The target is an ATP synthase F1 complex delta/epsilon subunit N-terminal domain-containing protein from Candidatus Acetothermia bacterium.

Target sequence: MFQAVELEIIACDRVVFSAEVESISTRTPEGWLGILPHHAPAAFALGDAPLRIRTAEGERSFRVKNGIVQVSPMKVAILVDEIEEEHAP

Starting nanobody, numbered sequentially: QVQLVESGGGSVQAGGSLRLSCAASGSTLSNYVIGWFRQAPGKEREGVAALLVEGGYTYYANSVKGRFTVSLDNAKNTVYLQMNSLKPEDTALYYCAAVEVRGGIWILGSDSDYWGQGTQVTVSA

Modelled complex:
Amino acid sequence: MFQAVELEIIACDRVVFSAEVESISTRTPEGWLGILPHHAPAAFALGDAPLRIRTAEGERSFRVKNGIVQVSPMKVAILVDEIEEEHAP
Amino acid sequence: QVQLVESGGGSVQAGGSLRLSCAASGSTLSNYVIGWFRQAPGKEREGVAALLVEGGYTYYANSVKGRFTVSLDNAKNTVYLQMNSLKPEDTALYYCAAVEVRGGIWILGSDSDYWGQGTQVTVSA
């Protein structure tokens, strides 16, 4: 049984990614941070950071700038100044 | 509650390999994120590799991708860091760190995590 949480990534007032996801992870100055389903409310600031999103279909990777992660009971919203999907052949 | 003991450090020539071990006691690791950090003299501590045990997700610093591998032996309650193609730049004190996943969020690398005492790795040219 996969558990999932709704994720929206928002740049320049536009939703640039929206899906149900199994995990969200990013790098912090201290190490690594991850968010799984059924999370208590929280908020985090991001600098320049990789963002890994795991879904039932696989993993997608992004690089974001100056982001804010807002975690709520219903969804996670990540607001960023810039975002680029990283794809390595 | 959880105690971590690193081992496997030593001196090796560039291009060589070492395997570090992080033996855990006091709890099984099934609900944990376990990782490796390193600190060279005069530098900030940096994350090297981590394993979210549930689900088997791995994380690596860009500087070690393709050379280092993190793994778990559940029977021995031990996390390994296999380090291949070692470079002088890998010289550092290596620490194991662990955090319990609670309520869906985890942060690994905080001073309040469980930490081992470290094992020295020295790579000579």

Every structure and binding effect here is computed rather than measured.

The starting nanobody has no reliable pose from which to read contacts. Does its Thr58→Asp + Trp106→Thr mutant, altered in CDR2 and CDR3 respectively, hold the target more tightly?

Result: Seemingly not; its predicted grip loosens. The mutant also lacks a reliable pose, so no contact explains the drop. The start remains the working design.

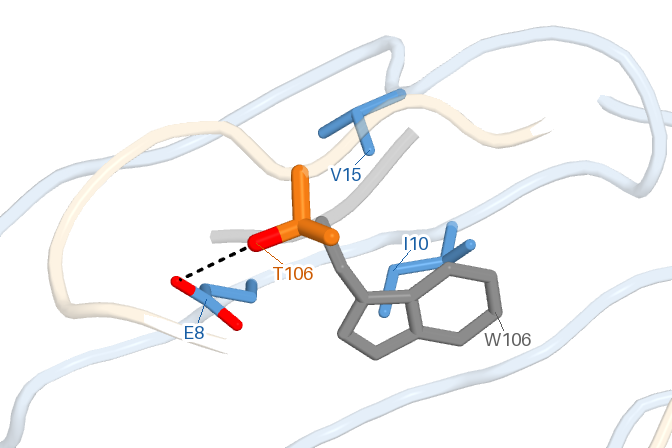
Trp106→Thr near target Glu8, Ile10 and Val15, with the old binder overlaid on the new pose (old side chain gray, new orange, target residues blue). Each close-up shows one of several predicted models, with close polar atoms joined by dashes; the text goes by what most predictions agree on, which may be fewer bonds.

If Ile107→Val + Leu108→Phe were made in CDR3, where neither residue has an established contact, would you expect a stronger or weaker binder?

Result: Much stronger, as modelled, and this becomes the working design. Val107 rests against target Glu30 and Gly31, while Phe108 lies against target Trp32 and pairs with its backbone. Aromatic packing may anchor the loop, though either replacement could contribute.

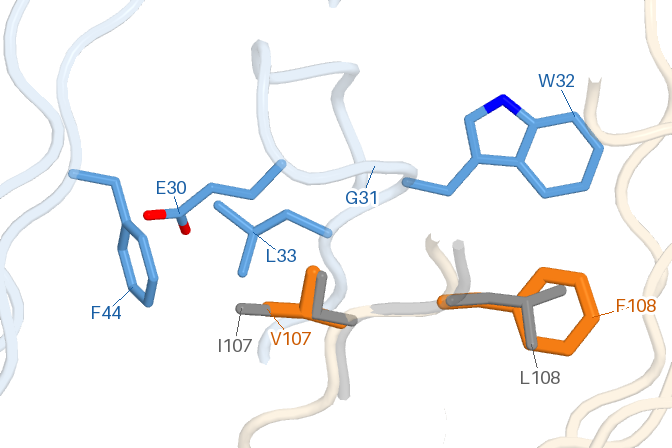
Ile107→Val + Leu108→Phe beside target Glu30, Gly31 and Trp32.

Ala50 in CDR2 meets target Trp32, and Val101 in CDR3 grazes target Leu36. Would Ala50→Ile + Val101→Asp leave binding unaffected?

Result: No, predicted binding drops sharply, and the pose becomes uncertain. Isoleucine may crowd the tryptophan, or aspartate may sit poorly beside the nonpolar leucine.

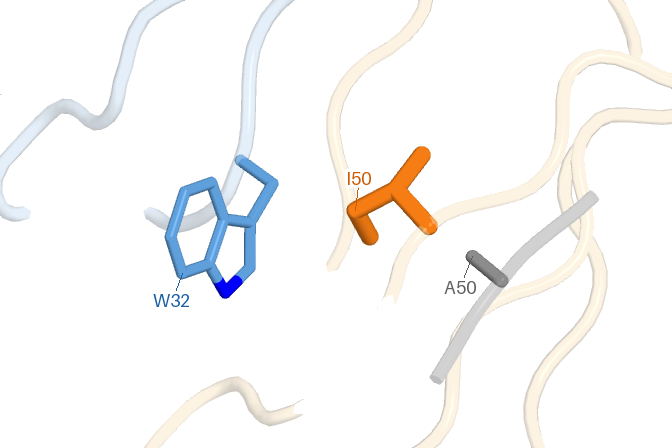
Ala50→Ile beside target Trp32.

Tyr59 in CDR2 contacts target Ser25, Trp32 and Arg52, and Val107 contacts target Glu30 and Gly31. Does the Tyr59→Arg + Val107→Gly mutant hold on more tightly?

Result: Seemingly not; its modelled grip loosens greatly, with no dependable pose. Arginine may repel target Arg52, while glycine gives up valine's packing surface.

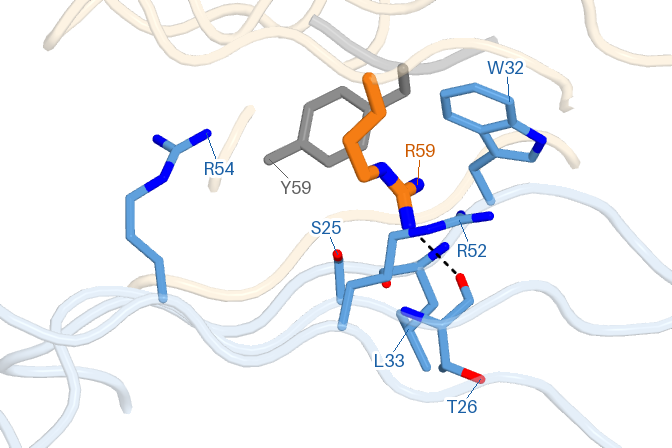
Tyr59→Arg with target Ser25, Trp32, Arg52 and Arg54.

Tyr57 in CDR2 hydrogen-bonds to target Glu22 and leans on target Arg54, while Ile105 in CDR3 sits against target Phe44 and Val71. Would Tyr57→His + Ile105→Ala make a stronger or weaker binder?

Result: Far weaker in the prediction, which cannot place the mutant reliably. Alanine is probably too short for that hydrophobic patch, and histidine may not reach the tyrosine's partners.

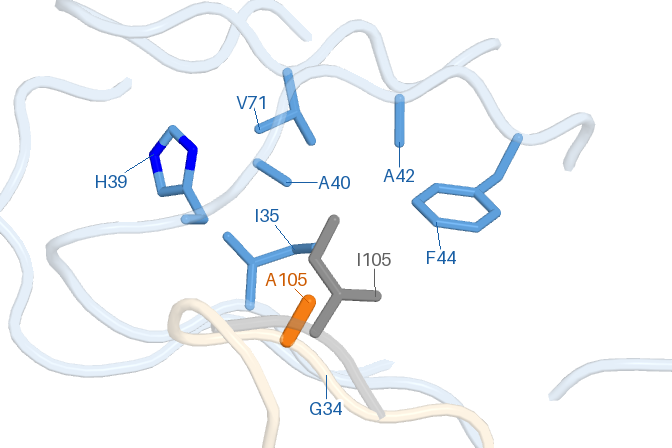
Ile105→Ala with target Ala42, Phe44 and Val71.

In CDR3, Gly103 shares a backbone hydrogen bond with target Ala40, and Gly109 brushes target Glu30 and Gly31. Is it true that Gly103→Val + Gly109→Pro would leave binding unaffected?

Result: No, computed binding falls steeply, and no clear pose remains. Both replacements restrict the backbone, perhaps forbidding a loop shape that glycine allows.

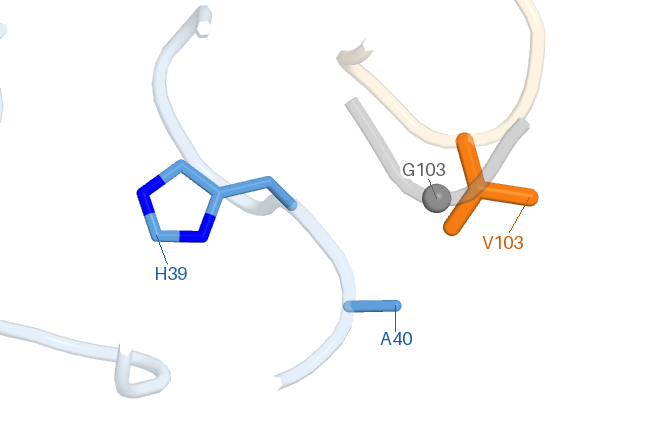
Gly103→Val near target His39 and Ala40.

Glu100 in CDR3 has no lasting target contact, whereas Phe108 engages target Trp32 through both ring and backbone. Does the Glu100→Lys + Phe108→Leu mutant grip more tightly?

Result: Seemingly not; its predicted hold loosens. Leu108 keeps the backbone bond but loses the packing, while target Arg52 trades contact with binder Tyr59 for a hydrogen bond with binder Asn62. This suggests the ring matters, although the charge reversal may also count.

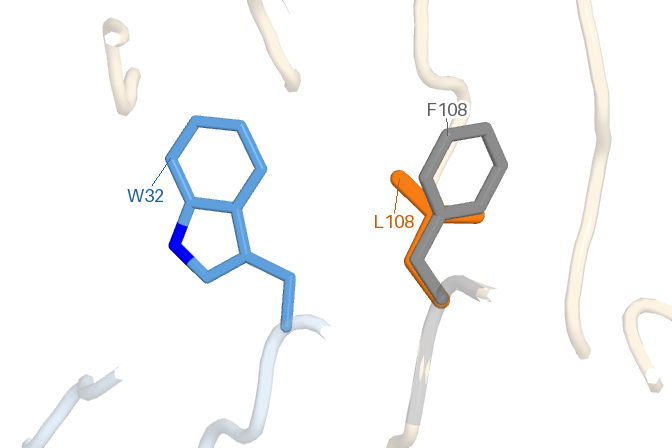
Phe108→Leu beside target Trp32.

Gly104 in CDR3 bonds to the backbone of target Leu36, and Val107 rests on target Glu30 and Gly31. With Gly104→Ser + Val107→Thr, would you call the binder stronger or weaker?

Result: Much weaker, by prediction. Ser104 keeps its bond, touches target His38 and bonds to target Ala40. Thr107 shifts to target Leu33, and framework Gly47 gains bonds to target Arg27 and Glu30. However, binder Leu52, Gly103 and Ile105 lose target Leu36, Ala40 and Val71, respectively, which suggests a poorer seating overall.

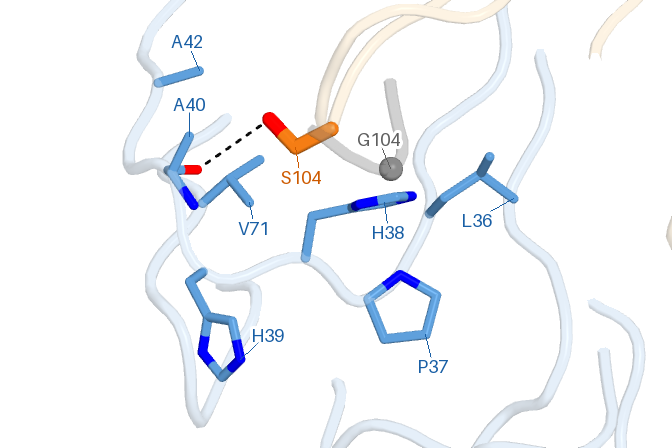
Gly104→Ser with target Leu36, His38 and Ala40.

Ala50 touches target Trp32, and Gly103 bonds to target Ala40. Would binding be unchanged by Ala50→Arg + Gly103→Asn?

Result: No, modelled binding drops heavily, leaving no trustworthy pose. Both positions may have little room for larger residues, though their effects cannot be separated here.

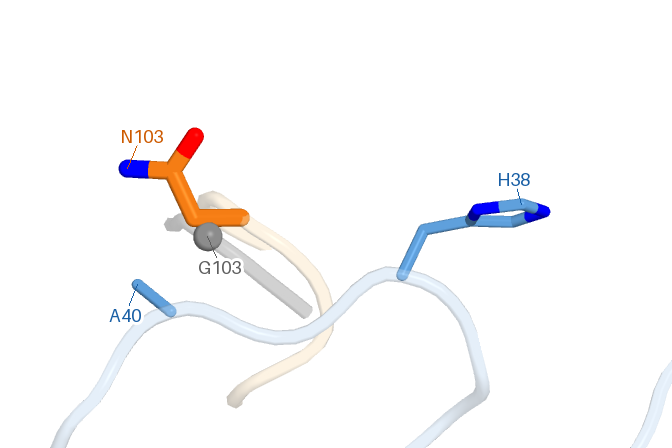
Gly103→Asn near target His38 and Ala40.

Gly104 pairs with the backbone of target Leu36, and Ser110 in CDR3 skims target Glu30. Does the Gly104→Tyr + Ser110→Leu mutant hold on more tightly?

Result: Seemingly not; its computed grip is far looser. Tyr104 adds packing against target His38, Ala42 and Phe44, and Leu110 engages target Glu30. Yet binder Leu52, Gly103 and Ile105 lose the same contacts as with Ser104, so a side chain at 104 probably displaces its neighbors.

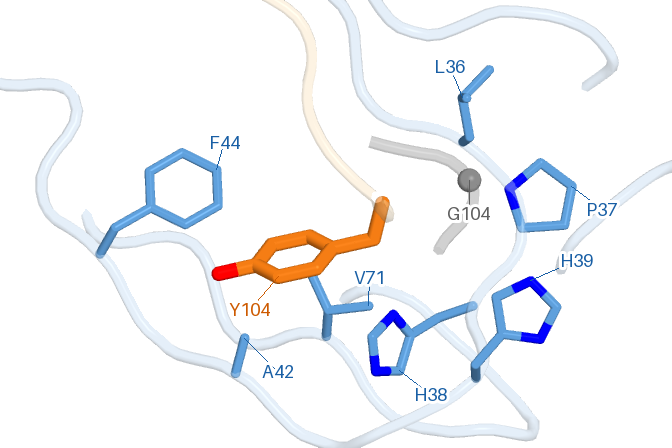
Gly104→Tyr with target His38, Ala42 and Phe44.

Gly55 in CDR2 makes no consistent contact, and Ser110 only just reaches target Glu30. Would Gly55→Leu + Ser110→Asp give a stronger or weaker binder?

Result: Stronger, as predicted, and this mutant becomes the working design. Leu55 grazes target Leu36, and Asp110 still only skims target Glu30. Such light contacts do not readily explain the gain.

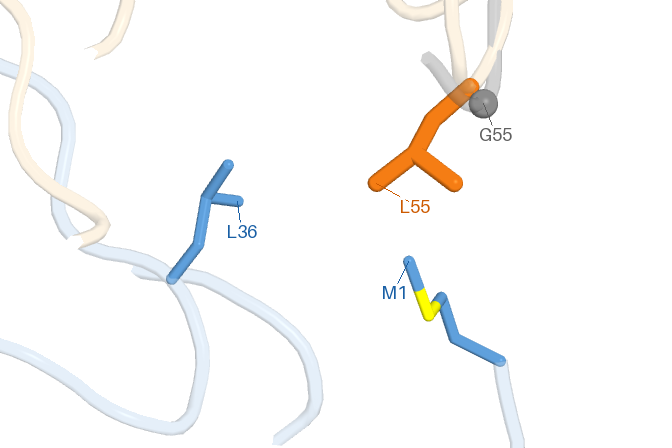
Gly55→Leu near target Met1 and Leu36.

Ile105 nestles against target Phe44 and Val71, and Phe108 against target Trp32. Is it true that Ile105→Gly + Phe108→Asn would leave binding unaffected?

Result: No, predicted binding plunges, and the pose is unresolved. The likely cause is the removal of two hydrophobic anchors at once.

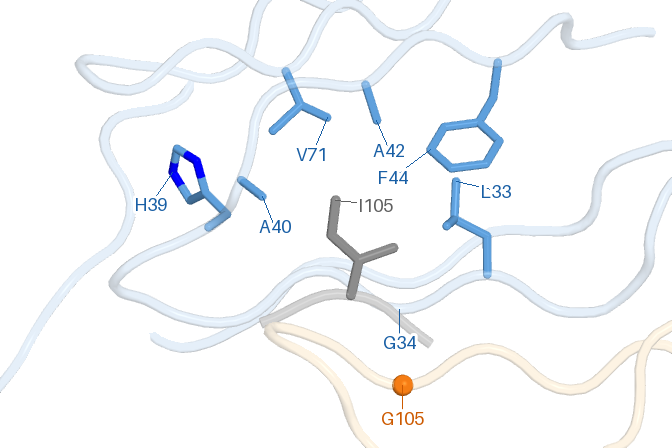
Ile105→Gly, overlaid on the earlier design's pose, with target Phe44 and Val71.

Glu54 in CDR2 has no stable target partner, and Gly109 lightly touches target Glu30 and Gly31. Does the Glu54→Asp + Gly109→Glu mutant grip more tightly?

Result: Seemingly not; its modelled hold weakens greatly. Asp54 stays unengaged, and Glu109 grazes target Glu30. Binder Phe37, Tyr59 and Asn62 gain contacts, but Val107 loses target Glu30 and Gly31, and Ile105 loses target Val71. Repulsion between the glutamates may shift the loop.

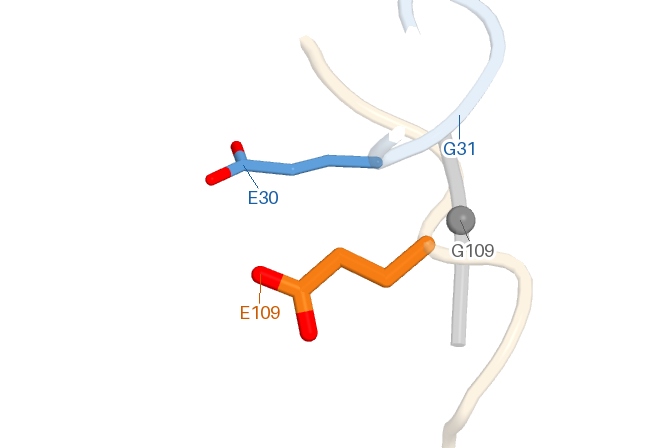
Gly109→Glu beside target Glu30 and Gly31.

Ile105 contacts target Phe44 and Val71, while Trp106 lies along target Trp32, Leu33 and Gly34, bonding to that glycine's backbone. Would Ile105→Gln + Trp106→Leu bind more strongly or more weakly?

Result: Far more weakly in the model, with no settled pose. Polar glutamine probably suits the hydrophobic patch poorly, and leucine offers less surface than tryptophan.

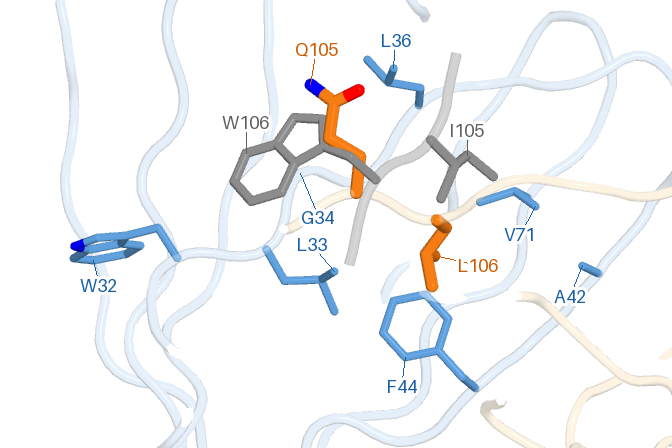
Ile105→Gln + Trp106→Leu with target Trp32, Gly34, Phe44 and Val71.

Gly103 bonds to target Ala40, and Phe108 rests on target Trp32. Would Gly103→Val + Phe108→Lys leave binding as it is?

Result: No, computed binding falls a long way, and placement becomes unreliable. Valine may strain the loop, and lysine lacks a flat face to set against the tryptophan.

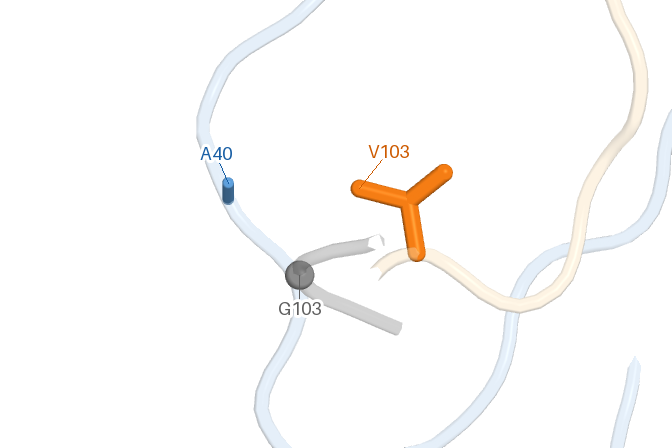
Gly103→Val, overlaid on the earlier design's pose, near target Ala40.

Phe108 contacts target Trp32, and Gly109 brushes target Glu30 and Gly31. Does the Phe108→Asn + Gly109→Lys mutant hold on more tightly?

Result: Seemingly not; its predicted grip slackens severely, without a credible pose. Any attraction between lysine and target Glu30 apparently cannot offset losing the ring or the flexible glycine.

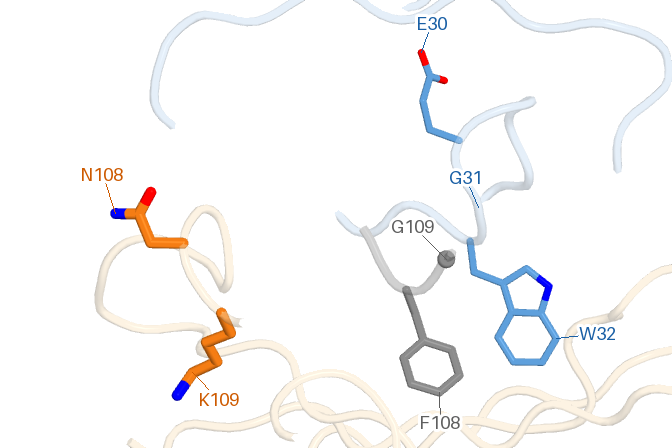
Phe108→Asn + Gly109→Lys, overlaid on the earlier design's pose, with target Glu30, Gly31 and Trp32.

Gly104 bonds to target Leu36, and Phe108 lies against target Trp32. If Gly104→Tyr + Phe108→Leu were made, would the binder be stronger or weaker?

Result: Much weaker, as computed, with no well-defined pose. Each replacement has already appeared in a weaker mutant, and crowding at 104 may compound lost packing at 108.

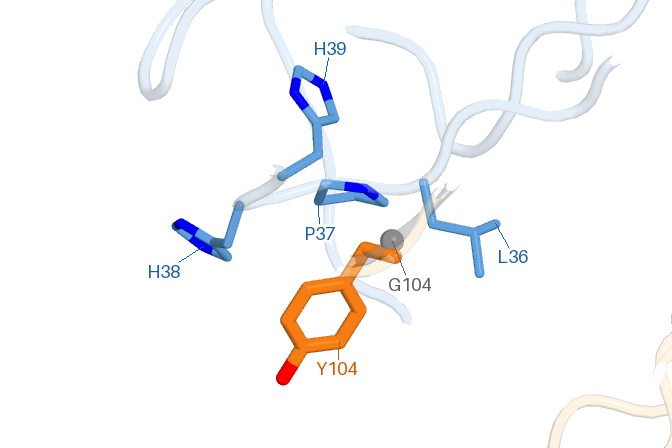
Gly104→Tyr near target Leu36, Pro37, His38 and His39.

The best design overall carries Gly55→Leu + Ile107→Val + Leu108→Phe + Ser110→Asp. It is predicted to bind far better than the start, with moderate confidence in its interface.

Final sequence: QVQLVESGGGSVQAGGSLRLSCAASGSTLSNYVIGWFRQAPGKEREGVAALLVELGYTYYANSVKGRFTVSLDNAKNTVYLQMNSLKPEDTALYYCAAVEVRGGIWVFGDDSDYWGQGTQVTVSA

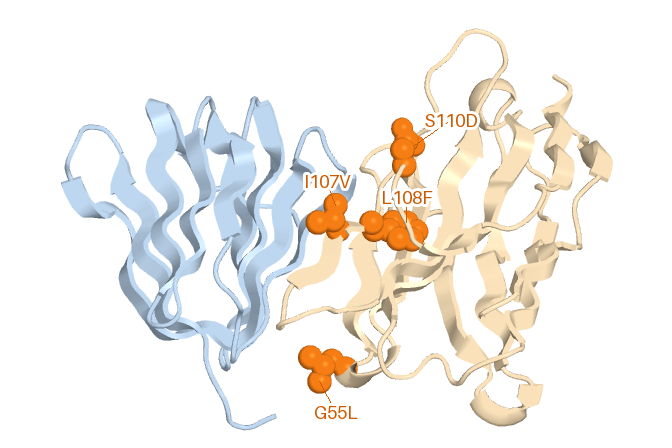
The final complex, with the target pale blue, the binder pale orange and side chains that differ from the start as orange spheres.

The predictions favor a binder whose CDR3 runs along the target's backbone, with Gly103, Gly104, Trp106 and Phe108 hydrogen-bonding to target Ala40, Leu36, Gly34 and Trp32, respectively. They favor hydrophobic Ile105 against target Phe44 and Val71, compact Val107 against target Glu30 and Gly31, and aromatic side chains at 106 and 108 around target Trp32. In CDR2, small Ala50 and aromatic Tyr59 also meet that tryptophan, Leu52 meets target Leu36, and Tyr57 and Thr58 engage target Arg54.

They disfavor side chains at binder positions 103 and 104, bulk at 50, small or polar residues at 105, loss of the aromatic rings, and replacement of Gly109. Because replacements come in pairs, each preference is an inference. Extra contacts appear to be a poor trade when they unseat the CDR3 loop.